The target is a bacterial polymerase nucleotidyl transferase domain-containing protein.

Target sequence: MIELKALLKQRFSEEIEKVILYGSRVIGDADEYSDYDILIVLKHDYDWQYKYLIQDVCWEIDYKYDVLTDVKIISLKELHSLRGKQPYIQNALENGVLI

Starting minibinder sequence: DEEEREDAREEIELKVFQFRRRARELIAEARILRSRRARRMIRIVDMLLEEADRIRERARTAPSLRELQRFLRILRIYKRILLILMIIAARMAR

Computed backbone of the complex, before any changes:
């Protein structure tokens, strides 16, 4: 997952606030082929096309490293809105690992 | 709740859009190979494309959050299958 952060920083460096790994990979229930649950926090608001570009970089990582990521994207502004109050967002913020 | 359903529907649209693009790329590569194995791969990918399109259409009819979450789990399985086929196709192209 360090390579995912590095590639995201390379392609989107000014936009990435933080990258959080959460879910089974953090609590230790994961096996070798379990998904990586990833929350990407962006500094700025984004549109559908920008979200797609980030997802496309994540696909490159999945292919190159033979892993399966499940990527969610939220802006800093959205963290302070109803979207940020969703249980999976709060779980990632409270129990996730900054990568 | 309604916020979660909207987020799930948007995610399904993106996942299907991404899946379709990558699936078409694989089909194009497989056609160049012109082998029996490559033709079988194309048939598998075409089937997955049809299933992904069905999921997208059903997600647009405002199903429950539980049903939307089930669709997302299915799309993750399709992604895994496609990634495996892409690796196989790369080996065949050598």
């Amino acid at each position: 997952m360090i390579e995912l952060k590095a590639l995201l920083k390379q392609r989107f460096s000014e936009e990435i606030e933080k990258v959080i790994l959460y879910g089974s990979r953090v609590i230790g229930d994961a096996d070798e082929y379990s998904d990586y649950d990833i929350l990407i926090v962006l500094k700025h608001d984004y549109d559908w096309q920008y979200k797609y570009l980030i997802q496309d970089v994540c696909w490159e990582i999945d292919y190159k490293y033979d892993v399966l990521t499940d990527v969610k994207i939220i802006s800093l502004k959205e963290l302070h809105s109803l979207r940020g109050k969703q249980p999976y967002i709060q779980n990632a913020l409270e129990n996730g690992v900054l990568i | 709740d309604e916020e979660e359903r909207e987020d799930a529907r948007e995610e399904i649209e993106l996942k299907v859009f991404q899946f379709r693009r990558r699936a078409r790329e694989l089909i194009a590569e497989a056609r160049i190979l012109r082998s029996r194995r490559a033709r079988r791969m194309i048939r598998i990918v075409d089937m997955l494309l049809e299933e992904a399109d069905r999921i997208r259409e059903r997600a647009r009819t405002a199903p429950s959050l539980r049903e939307l979450q089930r669709f997302l789990r299915i799309l993750r399985i399709y992604k895994r299958i496609l990634l495996i086929l892409m690796i196989i196709a790369a080996r065949m192209a050598r």

All structures and binding effects described here are computed predictions, not measurements.

Binder Met92, on helix 3, makes no lasting contact with the target. Evaluate Met92 to Leu: is the predicted binder better, worse or equivalent?

Result: Equivalent. Leucine finds no steady partner either, which probably explains the tie. The starting sequence remains the working design.

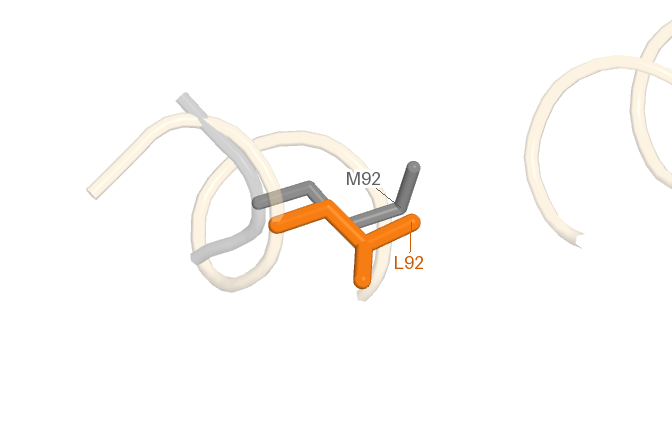
Met92 to Leu, with the old side chain gray and the new one orange; target residues, blue in close-ups, are too distant to appear here. Throughout, dashed lines are the polar contacts of just the one model drawn; only those that persist from model to model count as bonds in the text.

On binder helix 1, Glu11 forms a salt bridge with target Lys72 near the like-charged Asp70, while on helix 3, Leu82 rests against target Trp59. What is the expected outcome of Glu11 to Asp with Leu82 to Met?

Result: Likely improved, and both substitutions are kept. Each position retains its partners. Binder Asp7 gains a hydrogen bond to target Tyr88, and binder Arg21 loses a salt bridge to target Asp56. These contacts do not clearly explain the gain.

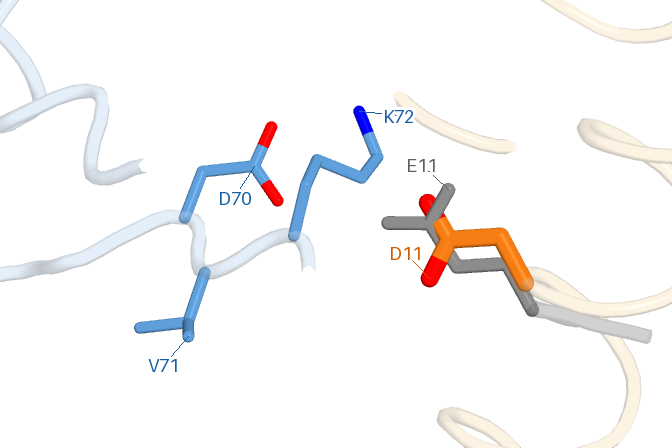
Glu11 to Asp, with target Asp70, Val71 and Lys72.

Binder Gln18, on helix 1, touches target Tyr52, Gln55 and Trp59 and hydrogen-bonds to the Gln55 backbone. How would Gln18 to His change the interaction?

Result: It is predicted to strengthen it, so His18 joins the working design. The ring keeps those neighbors and adds packing and a hydrogen bond with target Asp56, plausibly suiting a patch that is both aromatic and acidic.

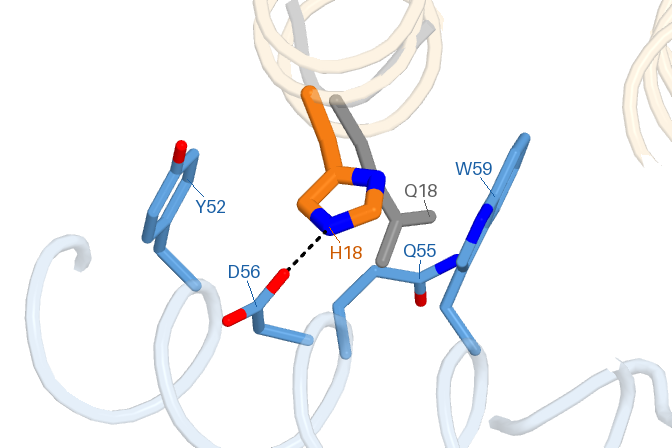
Gln18 to His, with target Tyr52, Gln55, Asp56 and Trp59.

Binder Ile87, on helix 3, leans on target Tyr63. Evaluate Ile87 to Lys: is the predicted binder better, worse or equivalent?

Result: Better, and Lys87 is kept. Lysine still lies against Tyr63, hydrogen-bonds to its backbone and forms a salt bridge with target Asp66. Its long chain apparently preserves the packing while delivering a complementary charge.

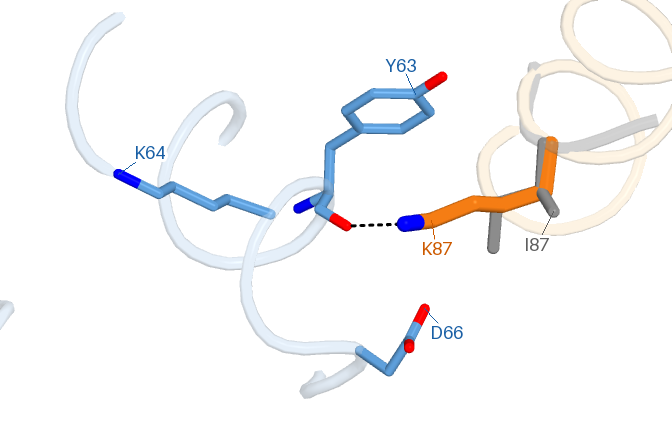
Ile87 to Lys, with target Tyr63, Lys64 and Asp66.

Binder His18 hydrogen-bonds to target Asp56. On helix 3, Lys79 bonds to target Asp62 and the Thr69 backbone, and Arg80 to the target's Tyr33 backbone. What is expected of His18 to Arg, Lys79 to Leu and Arg80 to Leu together?

Result: Likely greatly impaired, so the working design stands. Both leucines touch only target Leu68. Arg18 takes over Asp62 and Thr69 but leaves histidine's patch. The lost polar anchors may be responsible, though this step isolates none.

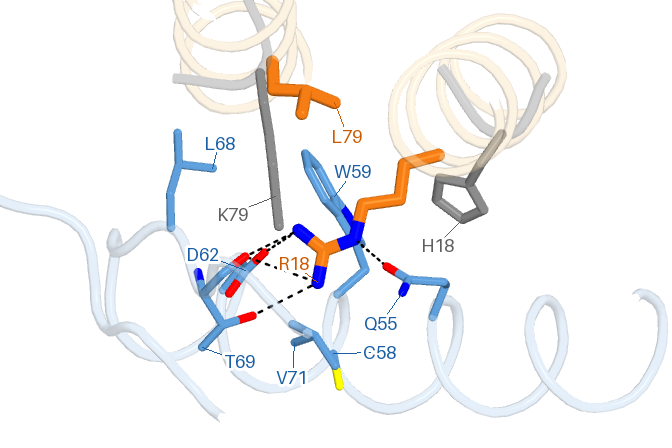
His18 to Arg and Lys79 to Leu, with target Gln55, Trp59, Asp62, Leu68 and Thr69.

On binder helix 1, Leu14 nestles among target Trp48, Lys51 and Tyr52, and Lys15 pairs with target Asp70. On helix 3, Arg76 pairs with target Asp35, Asp37 and Asp70. How would Leu14 to Ser, Lys15 to Asn and Arg76 to Asn change the interaction?

Result: They are predicted to weaken it sharply and are dropped. Ser14 and Asn15 hydrogen-bond to target Gln55, and Asn76 to target Asp35. These bonds seemingly cannot offset the combined loss of hydrophobic bulk and salt bridges.

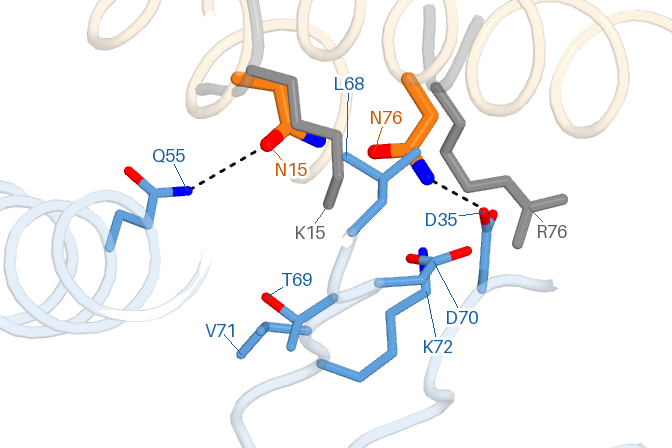
Arg76 to Asn and Lys15 to Asn, with target Asp35, Gln55, Leu68 and Asp70.

Binder Arg76 still pairs with those target aspartates. Evaluate Arg76 to Leu alone: is the predicted binder better, worse or equivalent?

Result: Better, and Leu76 is kept. The salt bridges disappear, but leucine fits against target Asp35, Leu68 and Asp70. Binder Lys15 trades target Asp70 for a hydrogen bond to the Val71 backbone. Nonpolar contact with Leu68 may be worth more than charge pairs that compete with water.

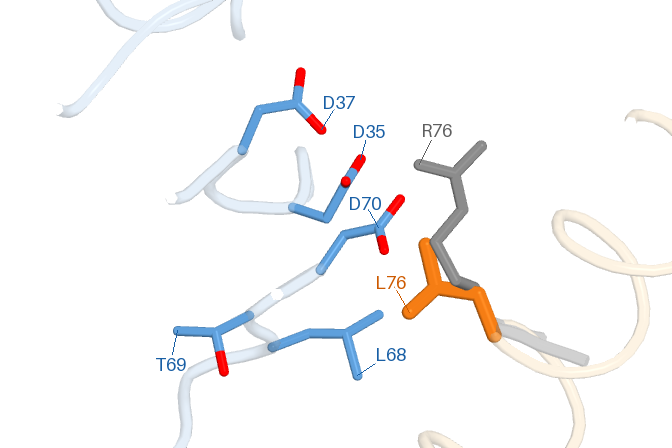
Arg76 to Leu, with target Asp35, Asp37, Leu68 and Asp70.

Binder Leu14 touches target Trp48, Lys51 and Tyr52, while binder Lys87 engages target Tyr63 and Asp66. What is the expected outcome of Leu14 to Thr with Lys87 to Asn?

Result: Likely impaired, and neither is kept. Thr14 hydrogen-bonds to target Gln55 but loses Tyr52. Asn87 touches Tyr63 without lysine's backbone bond or salt bridge. Either loss could matter.

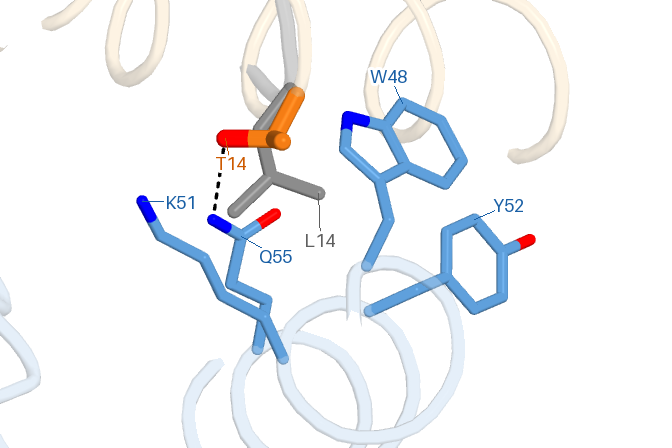
Leu14 to Thr, with target Trp48, Lys51, Tyr52 and Gln55.

Binder Arg80 hydrogen-bonds to the target's Tyr33 backbone and lies against its Leu68. How would Arg80 to Glu change the interaction?

Result: It is predicted to change little, and Arg80 stays. Glutamate loses the hydrogen bond but still touches Leu68, suggesting that neither that bond nor the positive charge is essential.

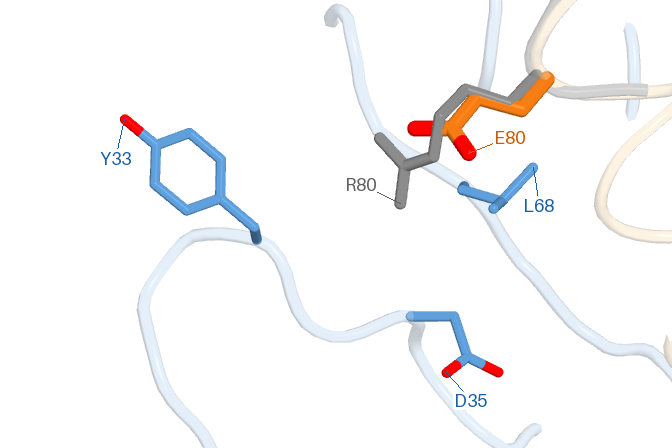
Arg80 to Glu, with target Tyr33, Asp35 and Leu68.

Binder His18 sits among target Tyr52, Gln55, Asp56 and Trp59, and binder Leu76 against target Asp35, Leu68 and Asp70. Arg43, on binder helix 2, has no steady target partner. Evaluate His18 to Asn, Arg43 to Glu and Leu76 to Lys: is the predicted binder better, worse or equivalent?

Result: Worse, so the working design stands. Asn18 retains only Tyr52, Glu43 stays unengaged, and Lys76 forms salt bridges with Asp35 and Asp70 but loses Leu68. Reduced packing at positions 18 and 76 is a plausible cause.

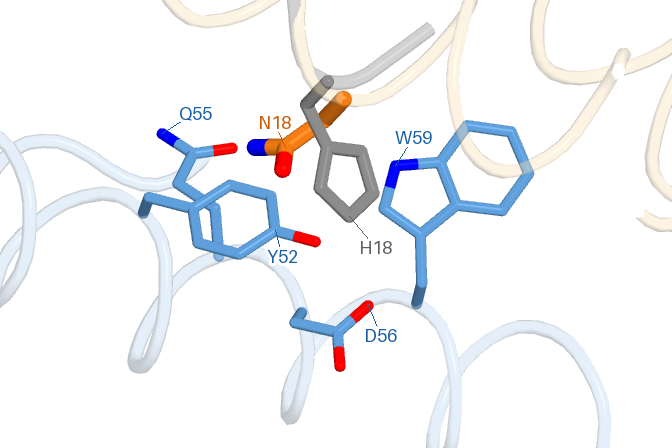
His18 to Asn, with target Tyr52, Gln55, Asp56 and Trp59.

Binder Leu14 and its helix 1 neighbor Phe17 both cover target Trp48 and Tyr52, while binder Leu76 meets target Asp35, Leu68 and Asp70. What is expected of Leu14 to Asp, Phe17 to Met and Leu76 to Tyr?

Result: Likely greatly impaired, and all are dropped. Asp14 has only a salt bridge to target Lys51, Met17 touches only Trp48, and Tyr76 hydrogen-bonds to Asp70 but leaves Asp35. Uncovering the aromatic patch may be costly, though the effects are entangled.

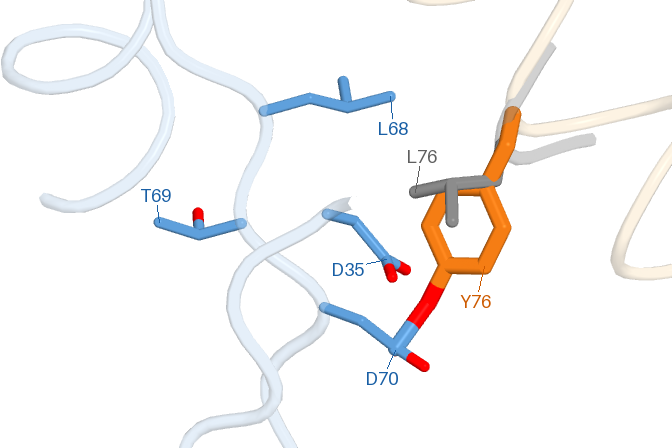
Leu76 to Tyr, with target Asp35, Leu68 and Asp70.

Binder Phe17 rests on target Trp48 and Tyr52. How would Phe17 to Met alone change the interaction?

Result: No real change is predicted, and Phe17 stays. Methionine keeps the Trp48 contact, which seems sufficient. This points toward Asp14, Tyr76 or the combination as the trouble in the previous step.

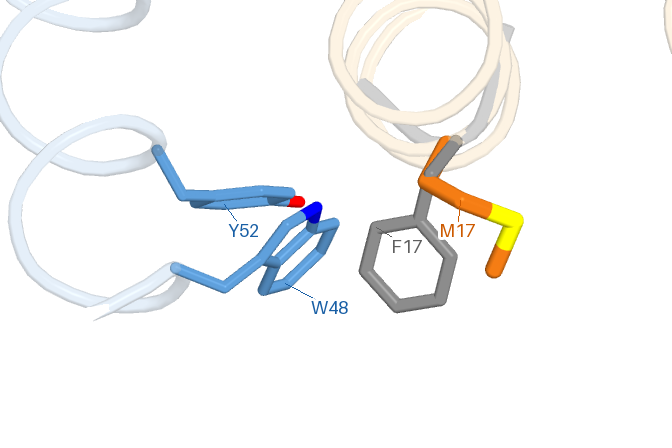
Phe17 to Met, with target Trp48 and Tyr52.

Binder Glu4, early in helix 1, touches target Gln86. Evaluate Glu4 to Ala: is the predicted binder better, worse or equivalent?

Result: Equivalent, and Glu4 stays. Alanine makes the same contact, so the acidic group probably adds little.

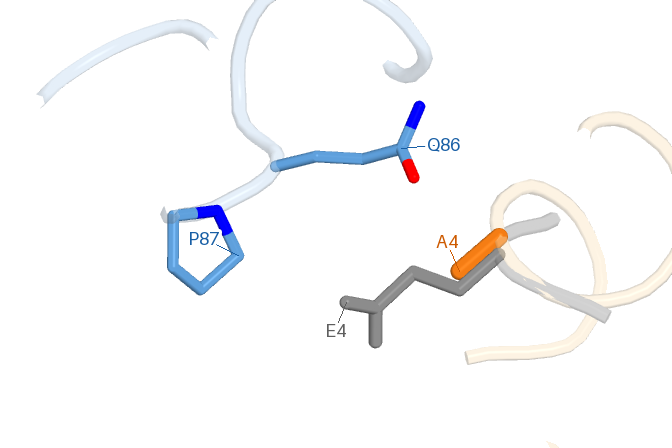
Glu4 to Ala, with target Gln86 and Pro87.

On binder helix 1, Glu3 touches target Leu82 and Arg83, and Val16 has no steady target partner. On helix 3, Met86 lies against target Trp59 and Tyr63. What is expected of Glu3 to Met, Val16 to Ala and Met86 to Gln?

Result: Likely improved, and all are kept. Met3 additionally reaches target Gln86, while Ala16 stays unengaged. The binder's Gln86 preserves methionine's packing and hydrogen-bonds to Trp59. Binder Arg22 also gains contacts with target Glu60 and the Asp56 backbone. Any of these changes could contribute.

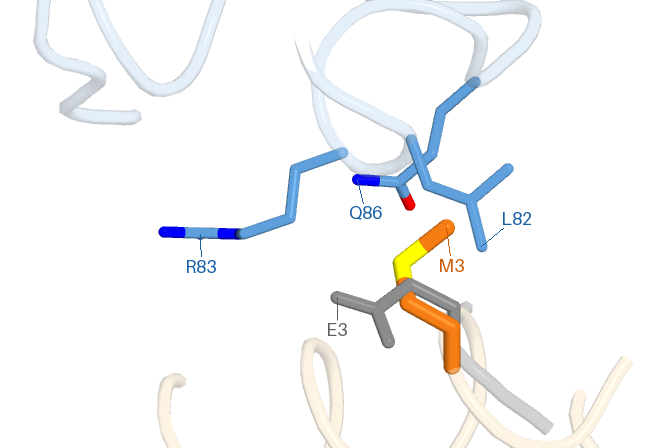
Glu3 to Met, with target Leu82, Arg83 and Gln86.

On binder helix 1, Glu10 has no lasting target contact, while Arg22 pairs with target Asp56 and Glu60 and touches Trp59. Binder Gln86 hydrogen-bonds to that tryptophan. How would Glu10 to Asp, Arg22 to Lys and Gln86 to Glu change the interaction?

Result: They are predicted to leave it much the same, and none is kept. Asp10 remains unengaged, Lys22 loses Glu60 but holds Asp56 and Trp59, and Glu86 repeats glutamine's contacts. The important interactions apparently survive.

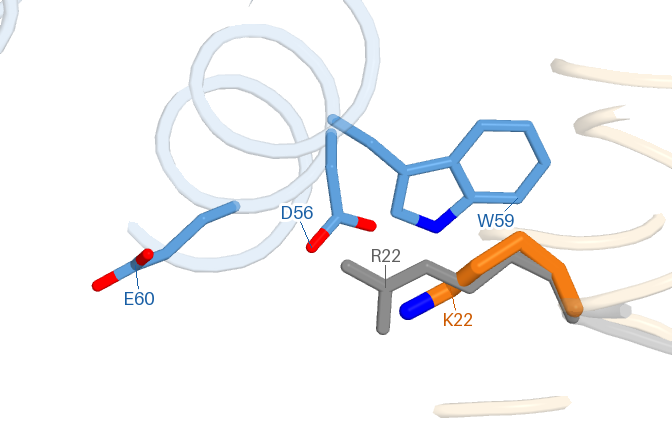
Arg22 to Lys, with target Asp56, Trp59 and Glu60.

Binder Arg21, on helix 1, bonds to target Tyr52 and Asp56, and binder Leu76 touches target Asp35, Leu68 and Asp70. Evaluate Arg21 to Ile with Leu76 to Asp: is the predicted binder better, worse or equivalent?

Result: Far worse, and both are dropped. Ile21 only grazes Tyr52, and Asp76 puts negative charge beside Asp35 and Asp70. Repulsion and the lost arginine bonds may both contribute.

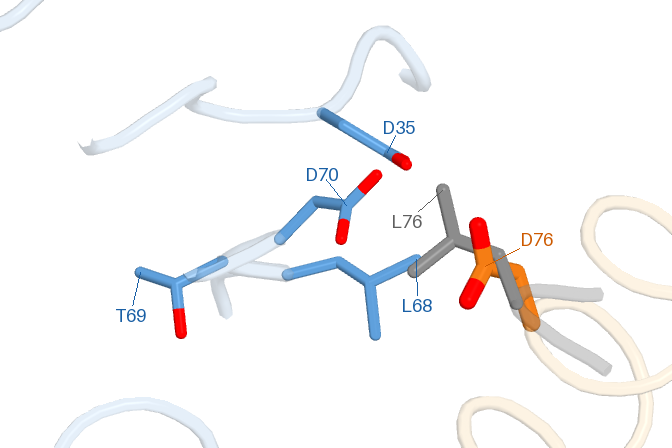
Leu76 to Asp, with target Asp35, Leu68 and Asp70.

The best design overall carries Met3, Asp11, Ala16, His18, Leu76, Met82, Gln86 and Lys87, and is predicted to bind far better than the start, with a confidently modelled interface.

Final sequence: DEMEREDAREDIELKAFHFRRRARELIAEARILRSRRARRMIRIVDMLLEEADRIRERARTAPSLRELQRFLRILLIYKRIMLILQKIAARMAR

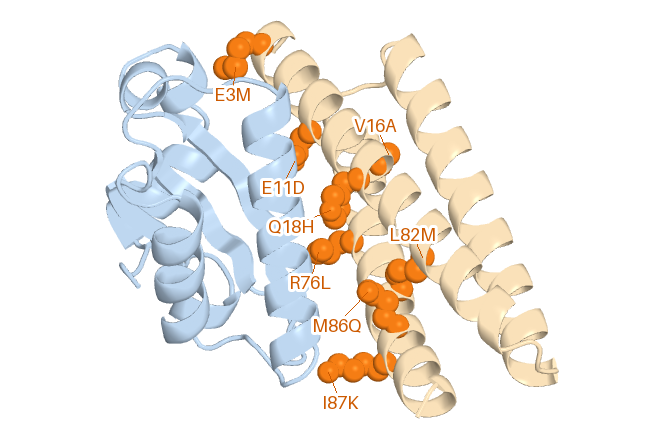
The final complex, with the target pale blue, the binder pale orange and the substituted side chains as orange spheres.

The predictions favor an interface carried by binder helices 1 and 3. On helix 1, they favor hydrophobic side chains over target Trp48 and Tyr52: leucine at 14, and phenylalanine or methionine at 17. Histidine suits position 18, with positive residues at 21 and 22 facing target Asp56. On helix 3, they favor leucine over arginine at 76 and lysine at 87, reaching target Asp66. The best design also pairs binder Lys79 with target Asp62 and uses positions 82, 83 and 86 to cover target Trp59 and Tyr63. Binder positions 4, 80 and 92 tolerate the substitutions tried.

The predictions disfavor small polar or acidic residues at 14, asparagine or arginine at 18, an acid at 76, and nonpolar replacements at 21 or 79, although each warning rests on substitutions made in combination.